# A minibinder against a Roseobacter LprI-like domain

A phenylalanine stands out on one helix of the target, offering a flat, nonpolar surface among charged and polar neighbors. The target is the lysozyme inhibitor LprI-like N-terminal domain-containing protein from Roseobacter, and the starting design, an 87-residue minibinder, lays its third helix across that ring. None of these binders was made or assayed, so every structure and outcome here is computed.

Target sequence: MDDRARLSSRIGAYCALILALCSPTSAQDLDCEDPVTQVEMTGCAGLAAEAADADLNAVWKDAIAVARARDATDQSTAPASEDILRGAQRSWIAFRDQACSAEATIARGGTMANQLFLTCLERLTLRRTEDLRLFAMTN

Starting binder: MDEFEREAREAIRAAIREFRENGAPEDEGEFRRRVRAIRRDLERYREVYYGDDDDDDENFSKLSFLRSRIISRFIDLQSFVRRSRRS

Predicted starting complex, target first:
Amino acid sequence: MDDRARLSSRIGAYCALILALCSPTSAQDLDCEDPVTQVEMTGCAGLAAEAADADLNAVWKDAIAVARARDATDQSTAPASEDILRGAQRSWIAFRDQACSAEATIARGGTMANQLFLTCLERLTLRRTEDLRLFAMTN
Amino acid sequence: MDEFEREAREAIRAAIREFRENGAPEDEGEFRRRVRAIRRDLERYREVYYGDDDDDDENFSKLSFLRSRIISRFIDLQSFVRRSRRS
């Protein structure tokens, strides 16, 4: 069932320009205060997931710096805090993508499936960001 | 070849076969546009994966984002192909 269906081609700059200029409202043109069509709702969910990803990346840098500082003062032979944190993040990314793919199956085949995936991505990413922010706040 | 890239390319081939066999001909333009978007993201993924940038944290974040966006585009493509079936 894990069907990572995919497609081919770097077809034509003309088609890419048309997509960038003419077809669905770009992220900059979306009004996300009151989306009403499925295209708008899915596009706004994508923007929200992208914003959540940017927030995560900013907090990740703080969390890694904290882990490195702890390692710099640690004289033990235990695994480095940085390595443990990186391992946790890799596992969390894999979990997020799979959990949100599973959630999208609620609307399998429908136009809402992608919105469910993207909304799930945003929700889980915001939660992870808060957990990492708390990690980074400890002395 | 990275396993995600291999799976993505196989999924593209499967979608093309399904659309060729069952898709409505008037939907070919929209099908091709969706395929192009996925291929564009996959090419960017390959550029990051095989690139020489030594910032491993930034590269990990970019790859993670690109994987999730490619998954999102495949979910949209699968829904589109089901709606386009001639029957």

The ring is the target's F117, and binder residues I71, S72 and I75 rest against it. Toward the beginning of the binder's helix 3, D57 pairs with target R86, and F60 lies against target Q89, R90 and I93. The far end reaches the target loop from R108 to T111. Each step edits the parent sequence, meaning the best design so far, and is compared with it.

## The salt bridge and the binder's supporting helix

Step 1, D57E, is predicted to destabilize the complex severely. In the parent, D57 forms a salt bridge with target R86; with glutamate, the calculation finds no reliable binding arrangement. Both side chains are negative, so charge alone is evidently not enough. The extra methylene may carry the carboxylate past its best position.

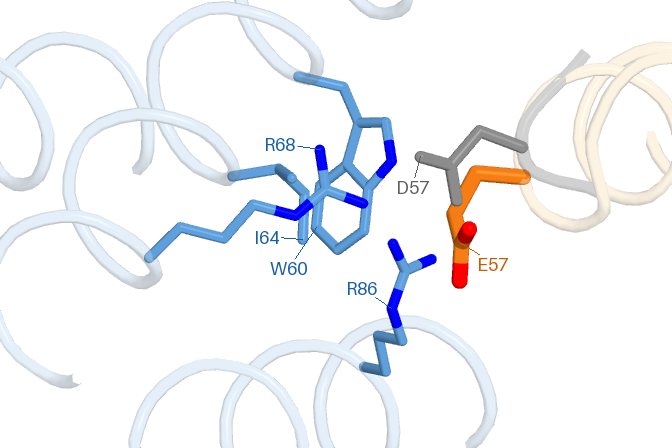
D57E laid onto the earlier design's pose near target W60, I64, R68 and R86, with the old side chain gray, the new one orange and target residues blue. Dashes in these pictures mark polar contacts in a single prediction; the text counts only contacts that most of the models share.

Step 2, E7Y, comes out far behind in the prediction. E7 sits in the binder's helix 1 without any persistent target contact, yet the tyrosine variant cannot be placed with confidence. The contacts do not explain this.

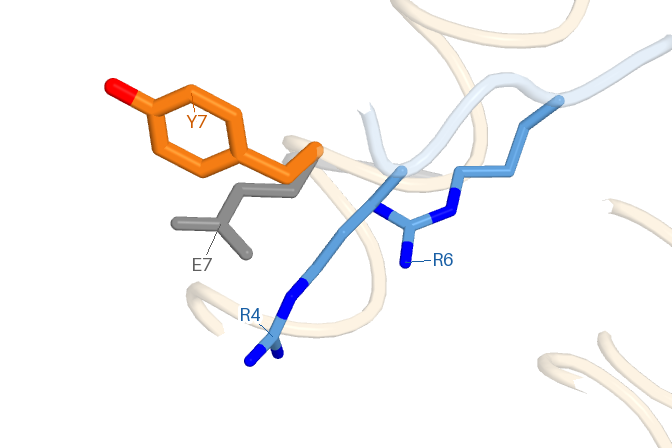
E7Y laid onto the earlier design's pose, with target R4 and R6.

## Around target N114 and the binder's outlying positions

Step 3 combines I12F and S72D, and the pair is strongly disfavored by the calculation. I12, in helix 1, has no regular partner on the target, while S72 hydrogen-bonds to target N114 and lies against F117. The variant has no dependable pose. A carboxylate pressed against an aromatic face could be costly to strip of water, but the larger ring at position 12 may also be responsible.

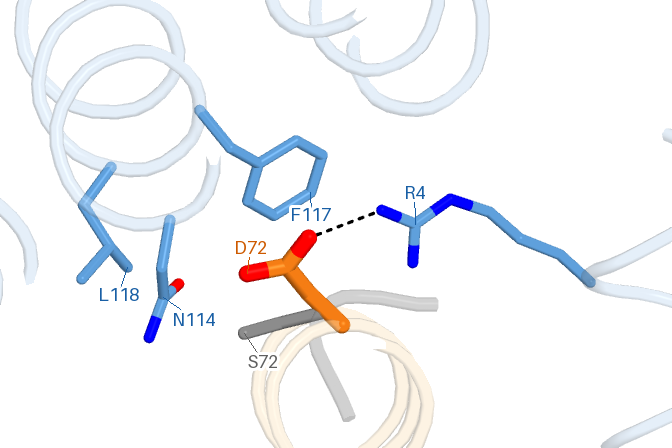
S72D with target R4, N114, F117 and L118.

Step 4, D76S, is predicted to be very damaging. D76, a turn beyond S72, only grazes target N114, and the serine variant has no trustworthy placement. Serine gives up both reach and negative charge, though so faint a contact hardly accounts for the size of the loss.

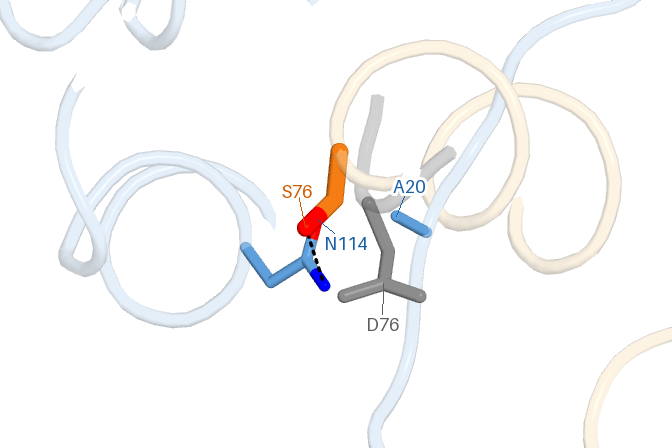
D76S with target A20 and N114.

Step 5, R36V, is predicted to be tolerated, about level with the parent. Neither arginine nor valine at this helix 2 position holds a lasting contact with the target, which fits the neutral result, although the pose moves. The edit is not kept.

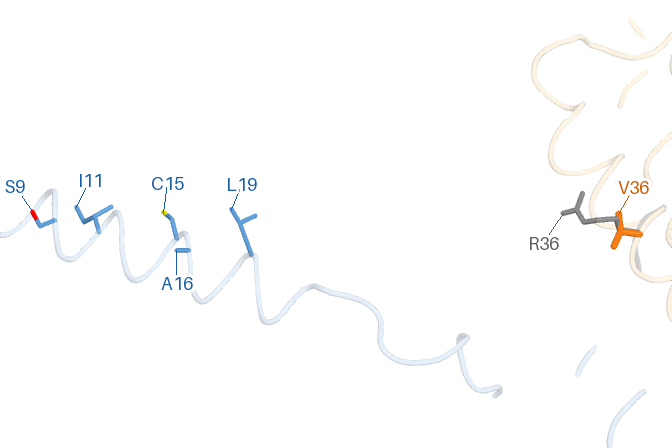
R36V with target S9, I11, C15, A16 and L19.

Step 6, R9W with S72Y, scores far below the parent. R9 in helix 1 has no stable target contact, whereas S72 is in touch with target N114 and F117. No convincing complex emerges after the edits. Tyrosine keeps a hydroxyl but holds it much farther out, on a ring that may not fit. As in step 3, the accompanying edit prevents blaming position 72 alone.

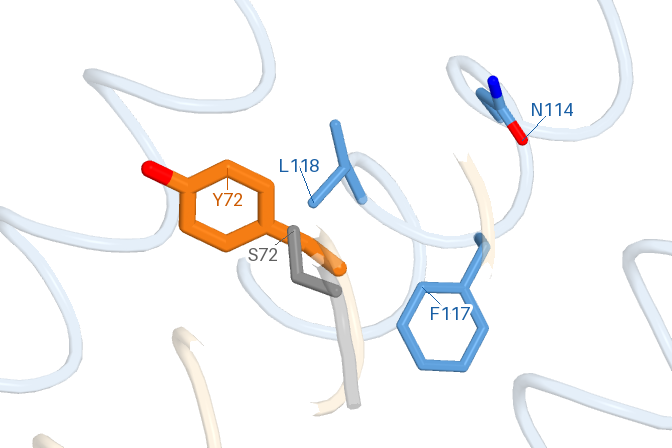
S72Y with target N114, F117 and L118.

## The far end of helix 3 and the target loop

Step 7, Q78F, is predicted to destabilize the complex greatly. Q78 makes no consistent target contact in this parent, and the phenylalanine variant's placement is uncertain. No lost interaction explains the result. The starting design remains the parent.

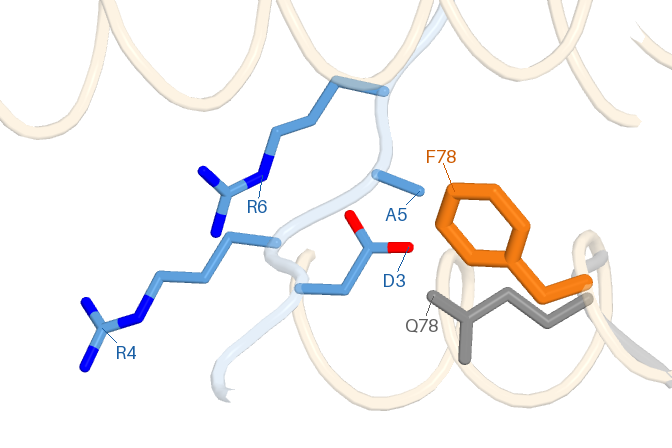
Q78F laid onto the earlier design's pose, with target D3, R4, A5 and R6.

Step 8, I75F, is predicted to stabilize the complex. Isoleucine touches target A113, N114 and F117; phenylalanine keeps these and extends to S101 and A104. The small side chains of that patch plausibly leave room for a broad ring, which can cover more surface beside F117.

The pose also adjusts. Binder R67 gains a salt bridge with target D97, D76 gains a hydrogen bond to N114, and the S64 backbone gains one to R96, while S79 loses its bond to the backbone of target G110. The benefit may therefore come partly from reseating the whole helix. I75F joins the parent sequence.

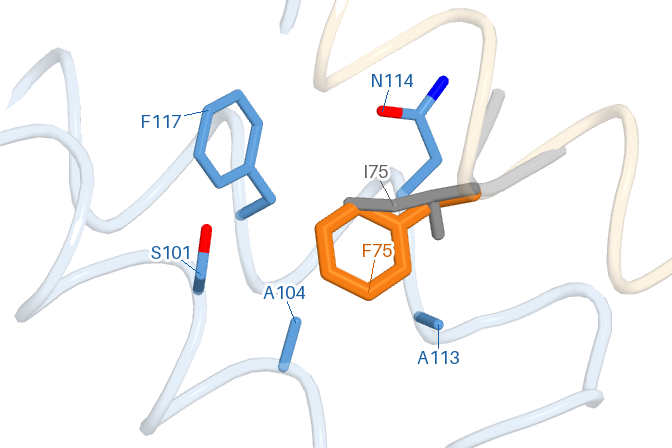
I75F with target S101, A104, A113, N114 and F117.

Step 9, S68A with Q78L, comes out ahead in the prediction. Position 68, in the middle of helix 3, only brushes target R96, F117 and L121, whether serine or alanine. Q78, which in the current parent lies against target G109 and hydrogen-bonds to its backbone, becomes a leucine that scarcely reaches it. The pose shifts again.

These contacts do not explain the gain. Alanine and leucine both suit helices well, and alanine removes a hydroxyl near nonpolar target residues, but neither edit is tried alone. Both are carried forward.

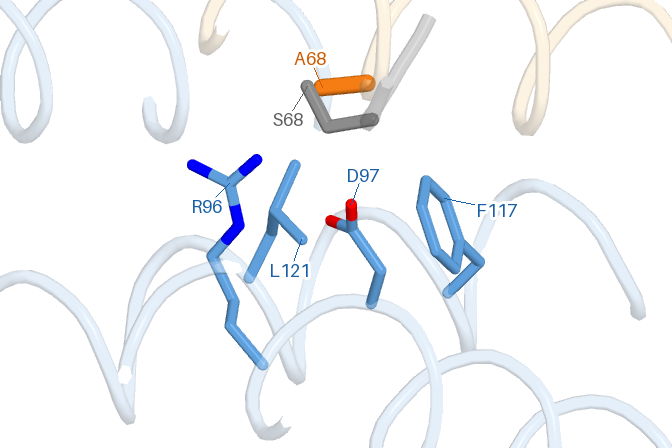
S68A with target R96, D97, F117 and L121.

Step 10, S79V, is heavily disfavored by the calculation. Serine and valine both rest on target T111, and the pose changes. Valine branches close to the backbone, which suits a helix poorly and might crowd the loop. That is only an inference, and the retained contact by itself gives no warning of the loss.

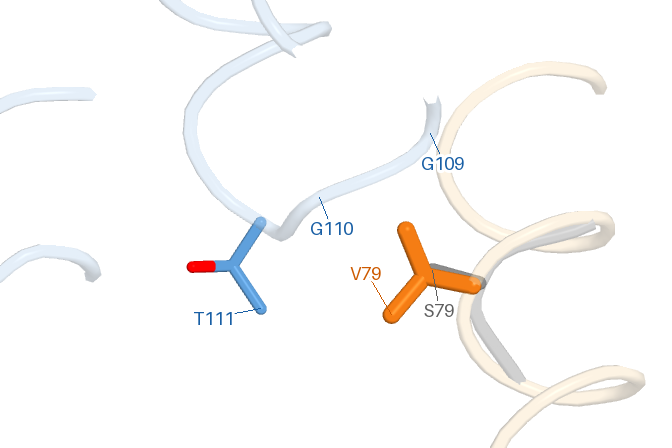
S79V, with the old binder laid onto the new pose, beside target G109, G110 and T111.

## The target helix bearing I93 and D97

Step 11, F60Y, scores far below the parent. Binder F60 lies on target Q89, R90 and I93, and adding a hydroxyl leaves the complex without a credible arrangement. The site may lack room for a longer rigid side chain, or a partner for its polar tip.

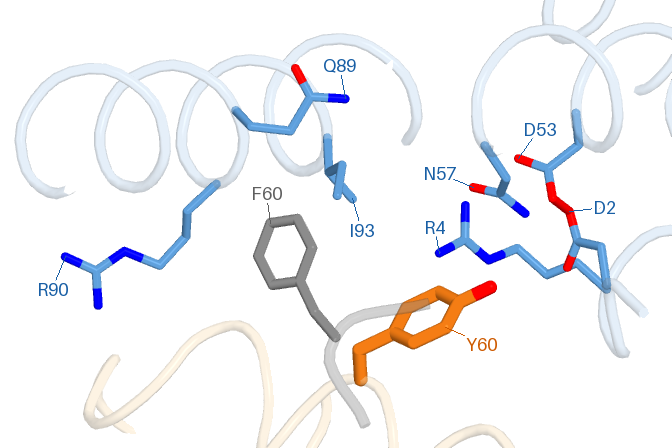
F60Y with target D2, R4, D53, N57, Q89, R90 and I93.

Step 12, R67T, is predicted to be severely damaging. Binder R67 lies along target I93 and forms the salt bridge with D97 that appeared in step 8. The threonine variant is not reliably placed. Short and uncharged, threonine can probably replace neither the long stalk nor the positive tip.

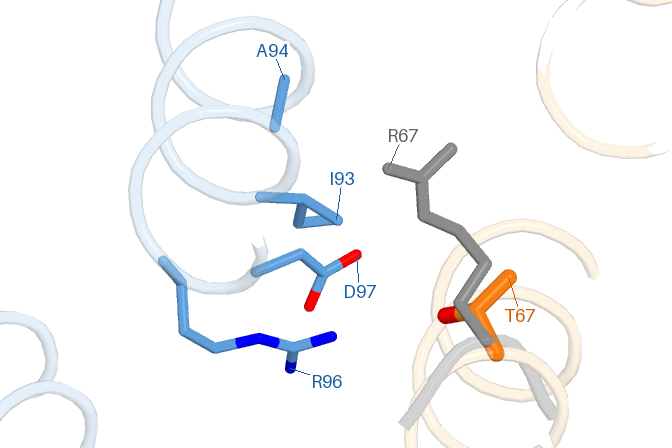
R67T laid onto the earlier design's pose, with target I93, A94, R96 and D97.

Step 13, R67E with I71A, falls far behind in the prediction. The parent's R67 meets target I93 and D97, and its I71 sits between target D97 and F117; the variant yields no dependable pose. Glutamate would bring like charges together, and alanine would withdraw nonpolar bulk from the center of the interface. Either could be harmful, and their shares cannot be separated.

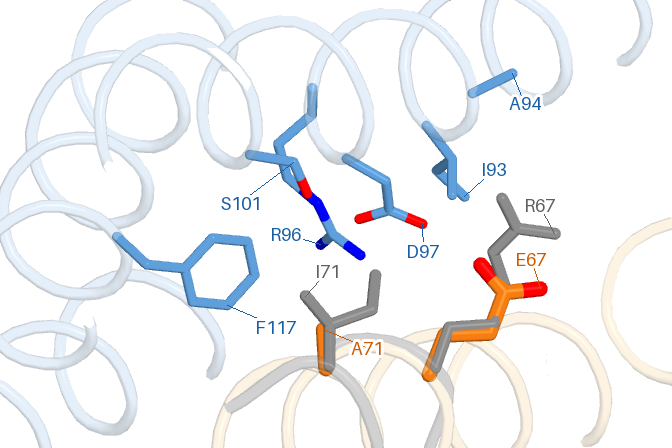
R67E and I71A laid onto the earlier design's pose, with target I93, A94, R96, D97, S101 and F117.

Step 14, R67Y, is predicted to destabilize the complex sharply. Arginine's contacts with target I93 and D97 give way to an unresolved placement. Tyrosine is large and can donate a hydrogen bond, but it is neutral. Together with step 12, this suggests that the position needs a positive charge with enough reach to meet D97.

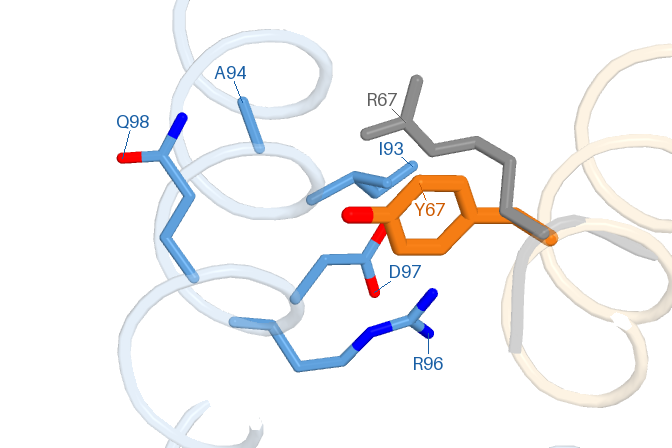
R67Y laid onto the earlier design's pose, with target I93, A94, R96, D97 and Q98.

Step 15, F60M, is predicted to be advantageous. Phenylalanine touches target Q89, R90 and I93, while methionine keeps Q89 and I93, leaves R90 and reaches the target's tryptophan, W60. As the pose shifts, binder D57 also settles against that tryptophan. A flexible, nonpolar chain may follow this surface better than a rigid ring, a reading that also fits the tyrosine result in step 11. F60M enters the parent sequence.

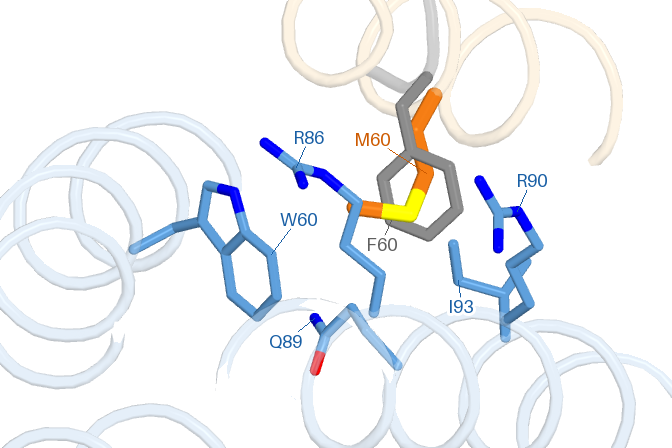
F60M with target W60, R86, Q89, R90 and I93.

## Polar contacts along helix 3

Step 16, R67I with R82K, is strongly disfavored by the calculation. In the parent, R67 lies against target D97 and pairs with its charge, while R82 rests on target G109 and hydrogen-bonds to the R108 backbone. The variant has no well-defined pose. Isoleucine cannot form the salt bridge, in keeping with the earlier losses at position 67. Lysine preserves the charge at 82, but its own effect remains unknown.

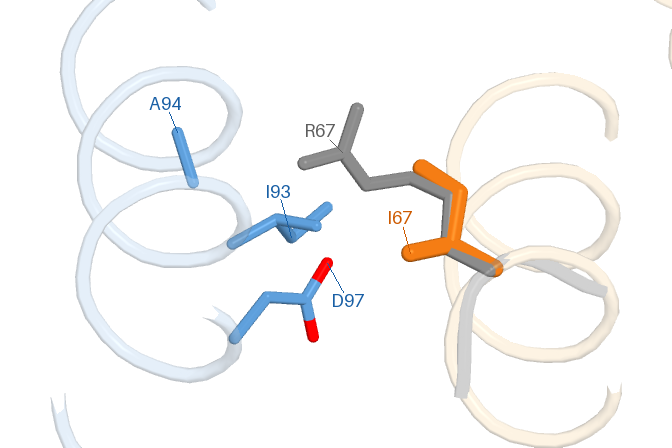
R67I laid onto the earlier design's pose, with target I93, A94 and D97.

Step 17, S72I, is predicted to be highly damaging. S72 hydrogen-bonds to target N114 through both side chain and backbone, and touches F117. With isoleucine, no reliable complex is found. This edit isolates the position, and it agrees with the pairs containing aspartate and tyrosine: the space seems to suit a small, neutral hydrogen-bonding residue.

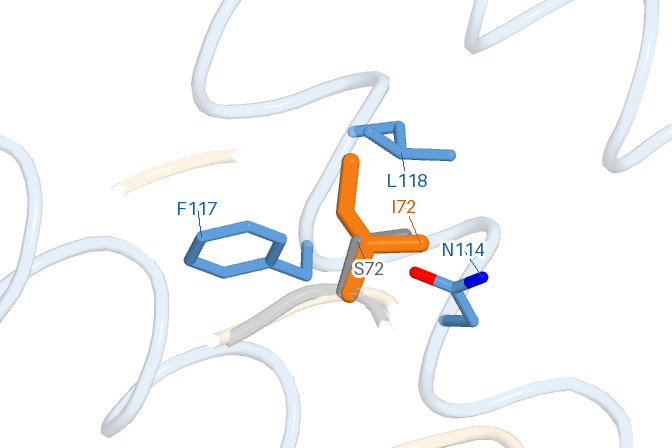
S72I laid onto the earlier design's pose, with target N114, F117 and L118.

## What this target wants from a binder

The best design is the one from step 15, carrying F60M, S68A, I75F and Q78L. It scores far above the start, and its interface is predicted with confidence.

Final binder: MDEFEREAREAIRAAIREFRENGAPEDEGEFRRRVRAIRRDLERYREVYYGDDDDDDENMSKLSFLRARIISRFFDLLSFVRRSRRS

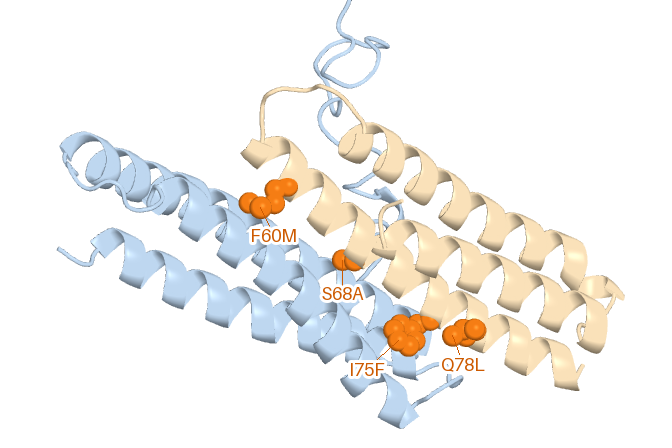
The whole final complex, with the target pale blue, the binder pale orange and the side chains that differ from the start as orange spheres.

The predictions favor a single helix presenting nonpolar side chains between precisely placed polar ones. At binder position 75 they favor phenylalanine, spread over target S101, A104, A113, N114 and F117, with I71 alongside. At position 60 they favor flexible methionine against target W60, Q89 and I93. Alanine at 68 and leucine at 78 are supported only as a pair.

Among the polar positions, the calculations favor keeping a short acid at binder 57, which ends up bridging to target R68 and R86 and hydrogen-bonding to W60. They also favor arginine at 67 for target D97, and serine at 72 and aspartate at 76 for target N114. Binder S61, S64, F65, R82 and R83 complete the modelled interface but are never varied alone.

The changes to avoid, by these predictions, are lengthening D57, losing the positive charge at 67, enlarging S72, shortening D76 to serine, and placing tyrosine at 60 or valine at 79. Even positions without steady contacts call for care, since aromatic rings at 7 and 78 are both strongly disfavored in the starting design.